Biochemist: What surface does this minibinder cover on its target, a DUF6673 family protein from Bacillota?

The target sequence is: MILKLNDTEIELDFDICEPDTLEKYEKSLDKVIEKTTFNEKDKLSTSEKVRIQCLAVFEFFDSVFGEGSKEDIFGEKVNLRDCLIAFNQVIEEAARQNKEIEELTNKYTPNRAQRRHKKNVGV

The starting binder is: DDIERLVKLFSALLSIIKFVRKIAKRLRDNGGGSEDDEEVRFVLRILKEAIAAVPRELTRVIERSEKKQ

Co-folded model of the target and the binder:
Amino acid sequence: MILKLNDTEIELDFDICEPDTLEKYEKSLDKVIEKTTFNEKDKLSTSEKVRIQCLAVFEFFDSVFGEGSKEDIFGEKVNLRDCLIAFNQVIEEAARQNKEIEELTNKYTPNRAQRRHKKNVGV
Amino acid sequence: DDIERLVKLFSALLSIIKFVRKIAKRLRDNGGGSEDDEEVRFVLRILKEAIAAVPRELTRVIERSEKKQ
Repeated sequence: MILKLNDTEIELDFDICEPDTLEKYEKSLDKVIEKTTFNEKDKLSTSEKVRIQCLAVFEFFDSVFGEGSKEDIFGEKVNLRDCLIAFNQVIEEAARQNKEIEELTNKYTPNRAQRRHKKNVGV
Repeated sequence: DDIERLVKLFSALLSIIKFVRKIAKRLRDNGGGSEDDEEVRFVLRILKEAIAAVPRELTRVIERSEKKQ
């Protein structure tokens, strides 16, 4: 996939048809959700919430795309806008790939039409 | 203000993703997977379309944040 951030394009290897990639993606999403679930009793400032969310996104990219990916994409900058833009593109790409898989599955499931044709002739 | 809105929108996106994954796992684990594949696909398709809409709202919030300068 091509990640677009701050007038830069970064090529990332992301294919959910690969079992290892899919597993990393799903596990990393679980971790982001867990780390960013805020409890109102914690009385976190907005700045603290921004930092937690950014760090969760950083760990997501390192886990999915390999150690060092966070530095390649974000550098040393902690910026919520950049993190959201990058994260959203991965979520959208995963959704796009899932839709493509569904379309391929429908194309390569011709047996229902073939079975109807055979039954009309033989039974 | 706008930063806090972005924090809330990200939290909302993650809650939706968490919910989608929970439903998918429940349908898979309860043994109805192969028989209910079309219903599962339909539900997941609707939820995936909802997820695709959230980045659009985030972009609108980001654009308003830039415009206030």

Structural biologist: Its two helices cover a helical face where hydrophobic side chains lie among polar and charged ones. Every structure and outcome we discuss is computed, not measured. Each round is compared with the parent, the best design so far.

Biochemist: What is your verdict on the binder replacements L6→R, V7→G and S11→T: help, hindrance or neither?

Structural biologist: A large predicted hindrance. In the parent, L6 rests on target L84, V7 meets target K49 and Q53, and S11 hydrogen-bonds to that glutamine. The variant has no reliable placement. Charge at a hydrophobic contact and a helix-loosening glycine could both contribute.

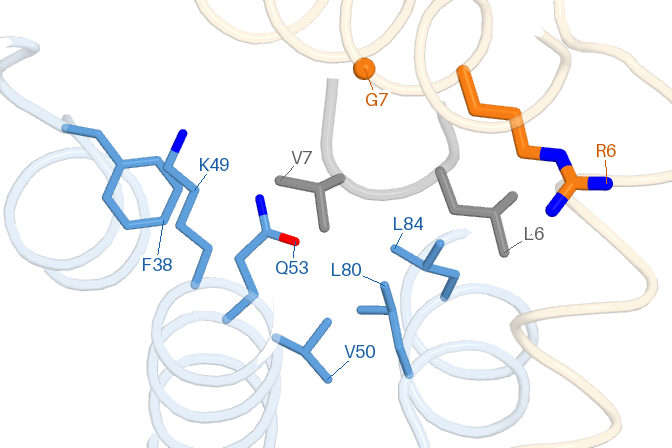
V7→G and L6→R overlaid on the parent's pose near target K49, Q53 and L84, with old side chains gray, new ones orange and target residues blue. Here and below, any dashes link polar atoms that lie close in one sampled model; a bond that most other predictions lack is treated as absent in the text.

Biochemist: What happens to binding with R28→A?

Structural biologist: It is predicted to stay roughly unchanged. Neither side chain keeps a steady contact with the target, and the parent stays.

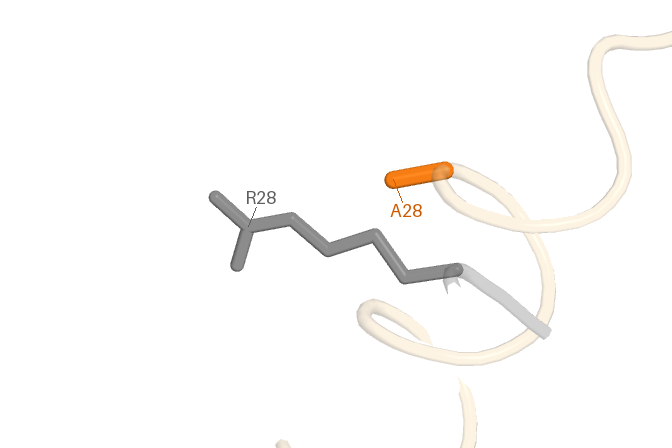
R28→A, with no target residue close enough to draw.

Biochemist: Is F10→H harmful or helpful?

Structural biologist: Harmful, by prediction. F10 nestles among target Q53, V57, L84 and F87. Histidine leaves the pose uncertain, perhaps because its smaller, polar ring suits this largely hydrophobic site poorly.

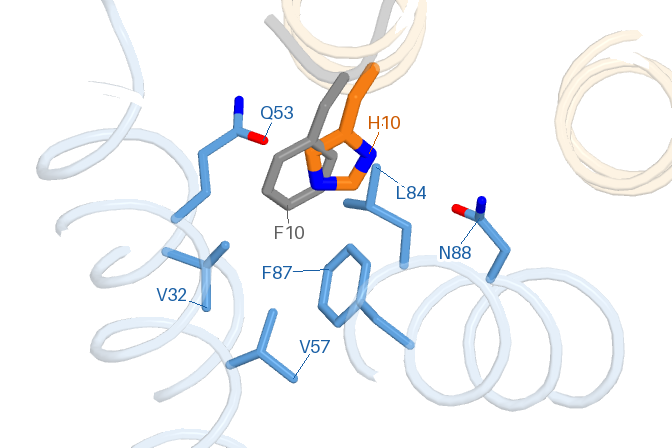
F10→H near target Q53, V57, L84 and F87.

Biochemist: Would a variant with V7→Y, L13→V and P55→Q outcompete the parent?

Structural biologist: No, it is expected to lose. The parent's V7 touches target K49 and Q53, L13 touches target F87, and P55 touches target N88 and E92. Without a dependable new pose, no single replacement can be blamed.

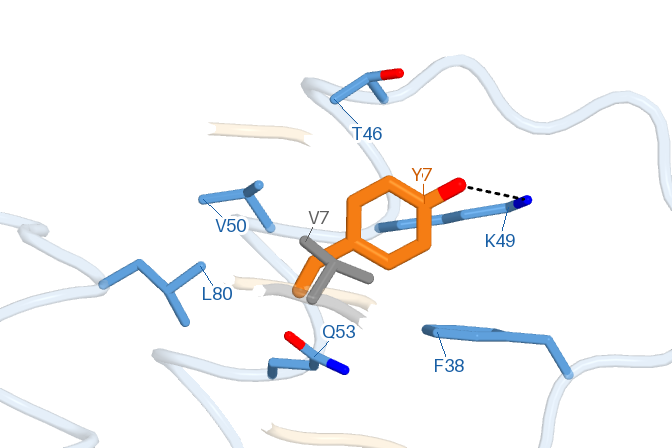
V7→Y near target K49, V50 and Q53.

Biochemist: Could I17→F, A52→Y and L58→Y boost affinity?

Structural biologist: No, they reduce predicted binding. I17 lies against target I91, while A52 and L58 only graze target E92 and N88, respectively. The bulky rings may not fit, though the variant's placement is too uncertain to tell.

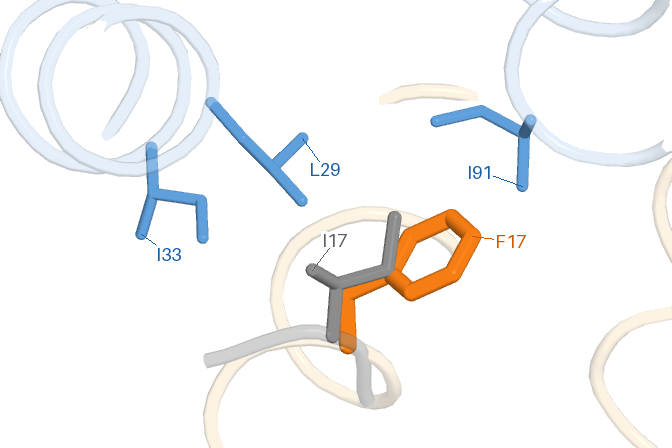
I17→F near target L29, I33 and I91.

Biochemist: Are S11→T, R41→M and E66→K a help or a hindrance?

Structural biologist: Neither, really, in the predictions. The pose shifts, but threonine keeps a hydroxyl and the hydrogen bond to target Q53. M41 loses arginine's faint contacts, and K66 settles against target R81. The starting design remains the parent.

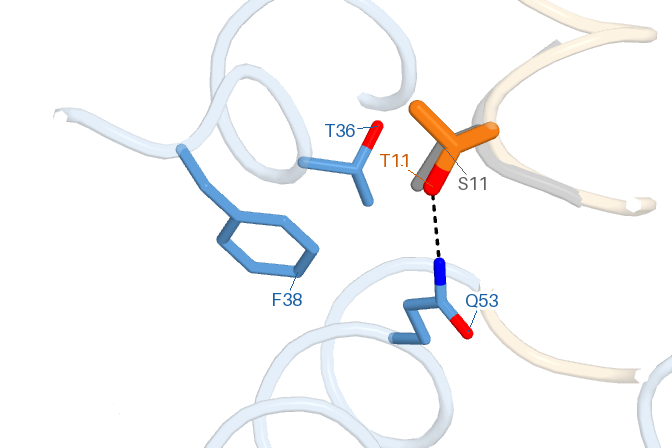
S11→T near target T36, F38 and Q53.

Biochemist: What happens if we go with E4→S, P55→H and I62→W?

Structural biologist: Predicted binding improves greatly, making this the new parent. Local contacts don't explain it: S4 still skims target T46, H55 only brushes target N88, and W62 keeps target R81 but loses I85. The binder shifts, however, bringing its A24 and V40 onto target V121 and its L47 onto target V123. That hydrophobic packing may contribute.

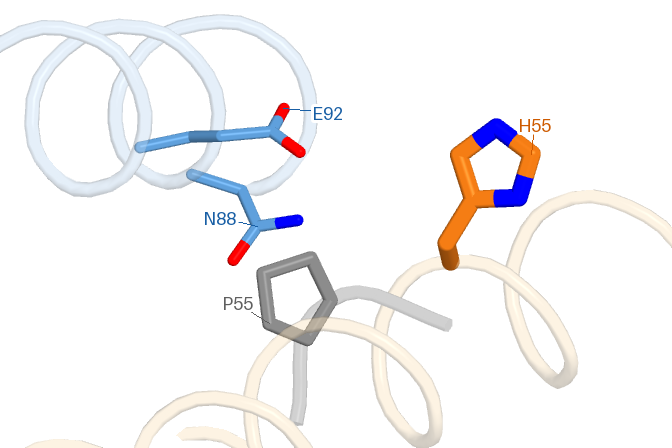
P55→H near target N88 and E92.

Biochemist: Does L13→T harm or help the complex?

Structural biologist: It is predicted to do severe harm. Leucine leans on target F87, whereas threonine yields no convincing pose. A shorter, more polar side chain probably covers that aromatic ring poorly.

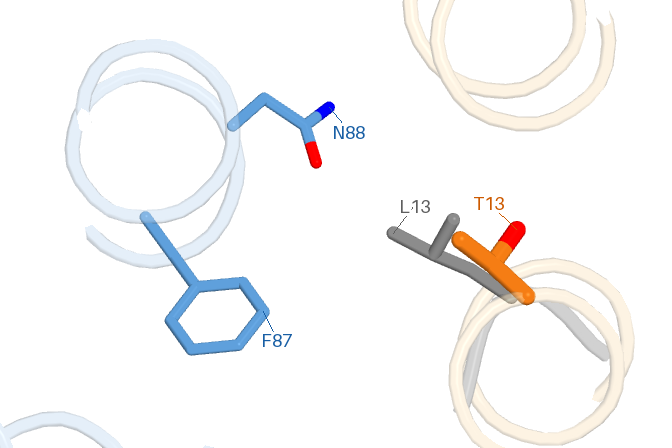
L13→T near target F87 and N88.

Biochemist: Would S4→Q, L13→T and V20→W together beat the parent?

Structural biologist: No, they are expected to lose badly. S4 only skims target T46, and V20 target V121 and V123. The variant cannot be placed reliably, and losing L13's packing on target F87 may suffice to explain that, given the previous round.

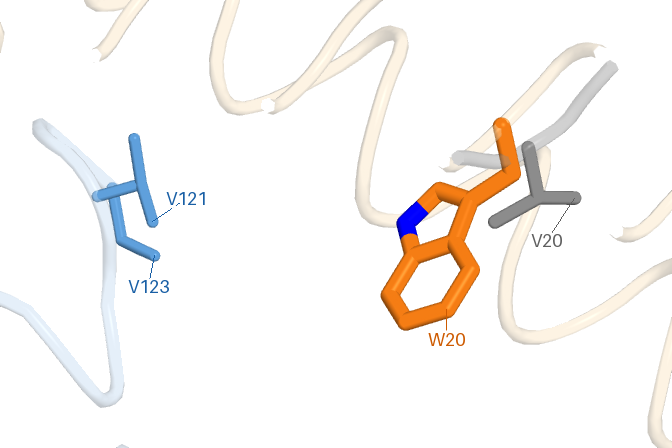
V20→W near target V121 and V123.

Biochemist: Could L14→Q, H55→I and W62→I strengthen binding?

Structural biologist: Yes, predicted binding rises, and all three carry forward. I55 packs against target N88, I91 and E92, where histidine hardly touched, and I62 regains target I85. Q14 keeps target V32 and F87 but loses T36. Elsewhere, binder S65 gains a hydrogen bond to target R81, while binder V40 and L47 release the target's tail. Better packing at 55 and 62 may outweigh a polar residue at 14.

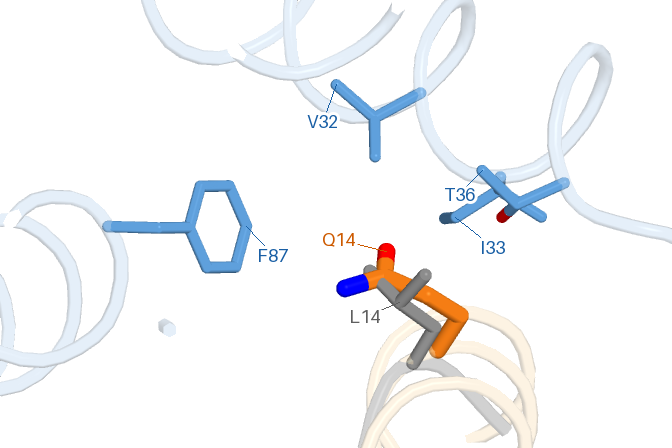
L14→Q near target V32, I33, T36 and F87.

Biochemist: What is your verdict on Q14→I?

Structural biologist: A predicted help, and it joins the parent. Isoleucine keeps target V32 and F87 and adds I33, which binder I17 gives up. These hydrophobic neighbours probably prefer a hydrocarbon to an amide that needs hydrogen-bond partners.

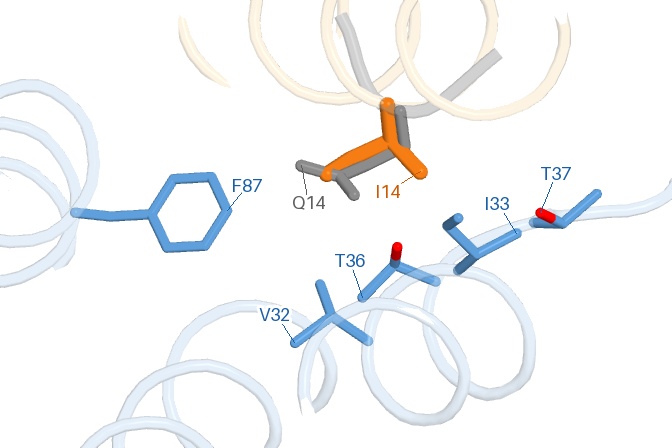
Q14→I near target V32, I33 and F87.

Biochemist: How does binding respond to F10→L, K18→A and L58→F?

Structural biologist: It is computed to get much weaker. L10 no longer reaches target V57, A18 still meets target I33, and F58 presses on target L84 and N88, which leucine only grazed. An underfilled site at 10 or crowding at 58 could be responsible.

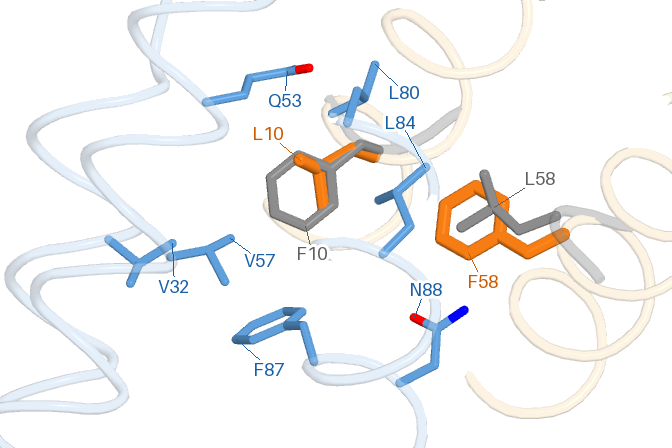
F10→L and L58→F near target V57, L84, F87 and N88.

Biochemist: Are F10→L, I14→R and K48→E harmful or helpful?

Structural biologist: Very harmful, the prediction says, with no trustworthy pose. Besides losing F10's ring, the binder puts a charge where I14 met hydrophobic target V32, I33 and F87. Its E48 might also repel target E102, which lysine lightly touched.

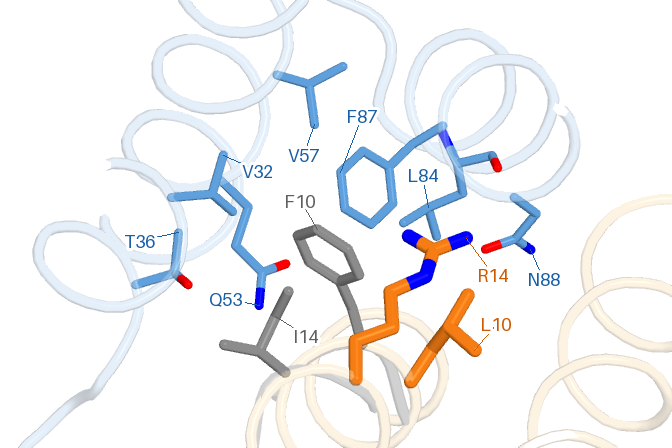
F10→L and I14→R overlaid on the parent's pose near target V32, V57 and F87.

Biochemist: Would a variant with F10→Y, G32→Q and I55→L outcompete the parent?

Structural biologist: No, it is predicted to fall far behind. Y10 trades target V57 for T36, L55 loses target I91, and Q32 drops a faint loop contact with target R116. Binder I17 and V20 also leave target V123. The added hydroxyl or leucine's different branching may spoil the fit.

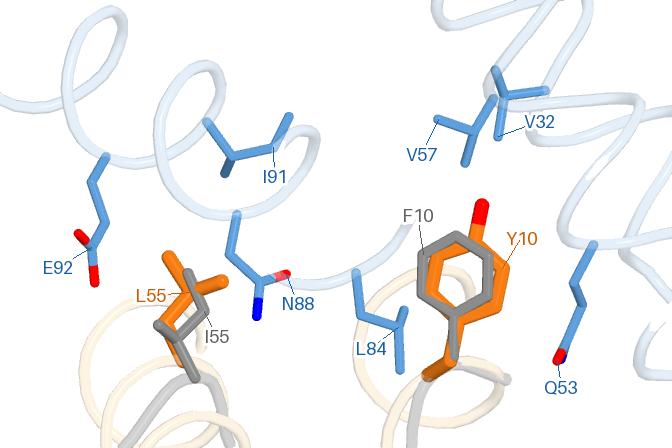
F10→Y and I55→L near target Q53, V57, N88 and I91.

Biochemist: Could L6→N, K18→M and I62→L raise affinity?

Structural biologist: No, modelled binding drops sharply. Their contacts persist, with N6 adding target L80 and L62 adding target L84, so those alone don't explain it. The pose shifts, binder I17 and V20 lose target V123, and a polar amide between leucines may be costly.

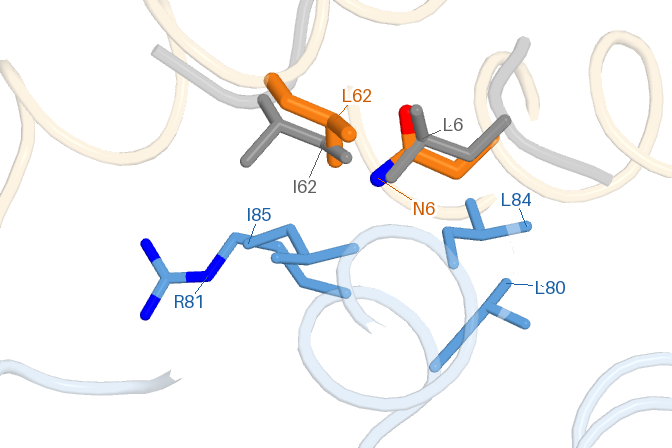
I62→L and L6→N near target L80, R81, L84 and I85.

Biochemist: Do F10→D, G33→A and D37→E help or hinder?

Structural biologist: They are predicted to hinder greatly, leaving the pose unresolved. Aspartate brings charge to F10's hydrophobic site, a plausible cause. But G33 borders target R116 and D37 forms a salt bridge with it, so those replacements may matter too.

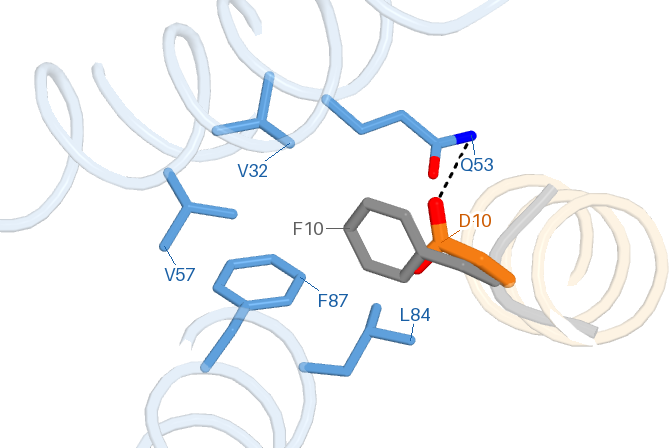
F10→D near target V57, L84 and F87.

Biochemist: What happens with I14→F, R21→K and K48→F?

Structural biologist: Predicted binding gets far weaker, and no clear pose emerges. R21 lies against target E26 and L29, hydrogen-bonds to the former's backbone and forms a salt bridge with target D30. Lysine keeps the charge but may not span that network. F14 may also be too bulky, and F48 removes a positive charge near target E102.

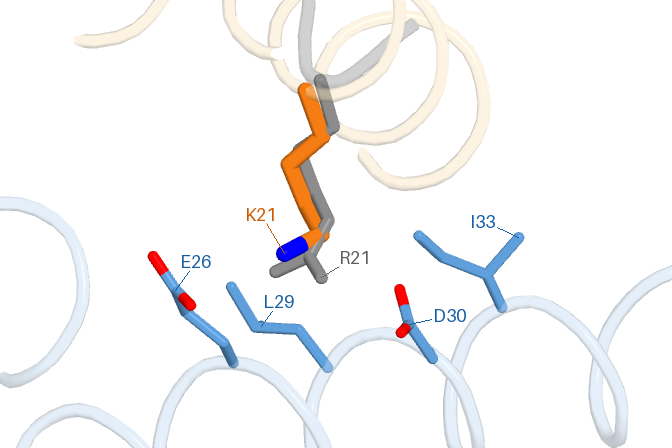
R21→K near target E26, L29 and D30.

Biochemist: Are I3→T, K18→A and L58→I harmful or helpful?

Structural biologist: Helpful, by prediction, and they are kept. T3, like isoleucine, only brushes target T46, V50 and L80, and A18 retains target I33. I58 turns a glancing contact with target L84 into packing, which may explain the gain, although no replacement is isolated.

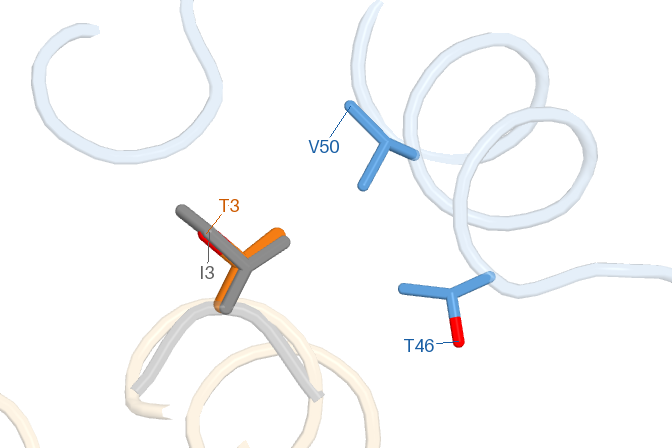
I3→T near target T46 and V50.

Biochemist: Which design is best overall?

Structural biologist: That one, predicted to bind far better than the start, with a confidently modelled interface. It carries I3→T, E4→S, L14→I, K18→A, P55→I and L58→I, while position 62 has returned to isoleucine.

Its sequence is: DDTSRLVKLFSALISIIAFVRKIAKRLRDNGGGSEDDEEVRFVLRILKEAIAAVIREITRVIERSEKKQ

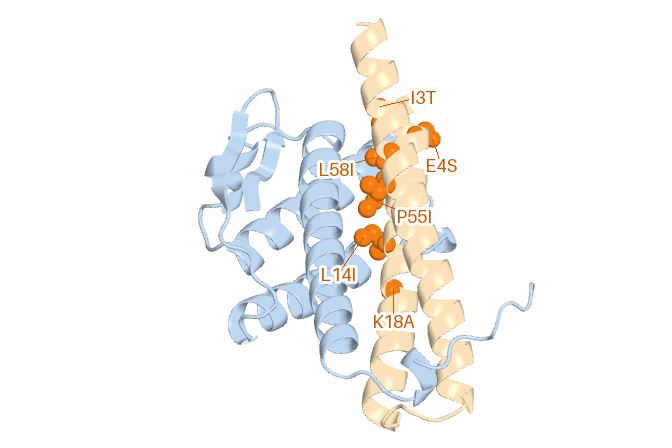
The whole final complex, with the target pale blue, the binder pale orange and side chains that differ from the start as orange spheres.

Biochemist: So what does this target want from a binder?

Structural biologist: The predictions favor a hydrophobic stripe on the first helix: F10 reaching target V57, L84 and F87, L13 on target F87, and I14 against target V32, I33 and F87. Single replacements support all three. Around them, the best design keeps L6 on target L84, V7 and S11 at target Q53, I17 on target I91, and R21 paired with target D30.

On the second helix, they favor isoleucines at 55, 58 and 62 along the target stretch from R81 to E92, though that evidence comes from combined replacements. They argue against polar or charged side chains within the stripe and against shortening F10 or L13. More tentatively, they disfavor aromatic bulk at binder positions 14, 17 and 58.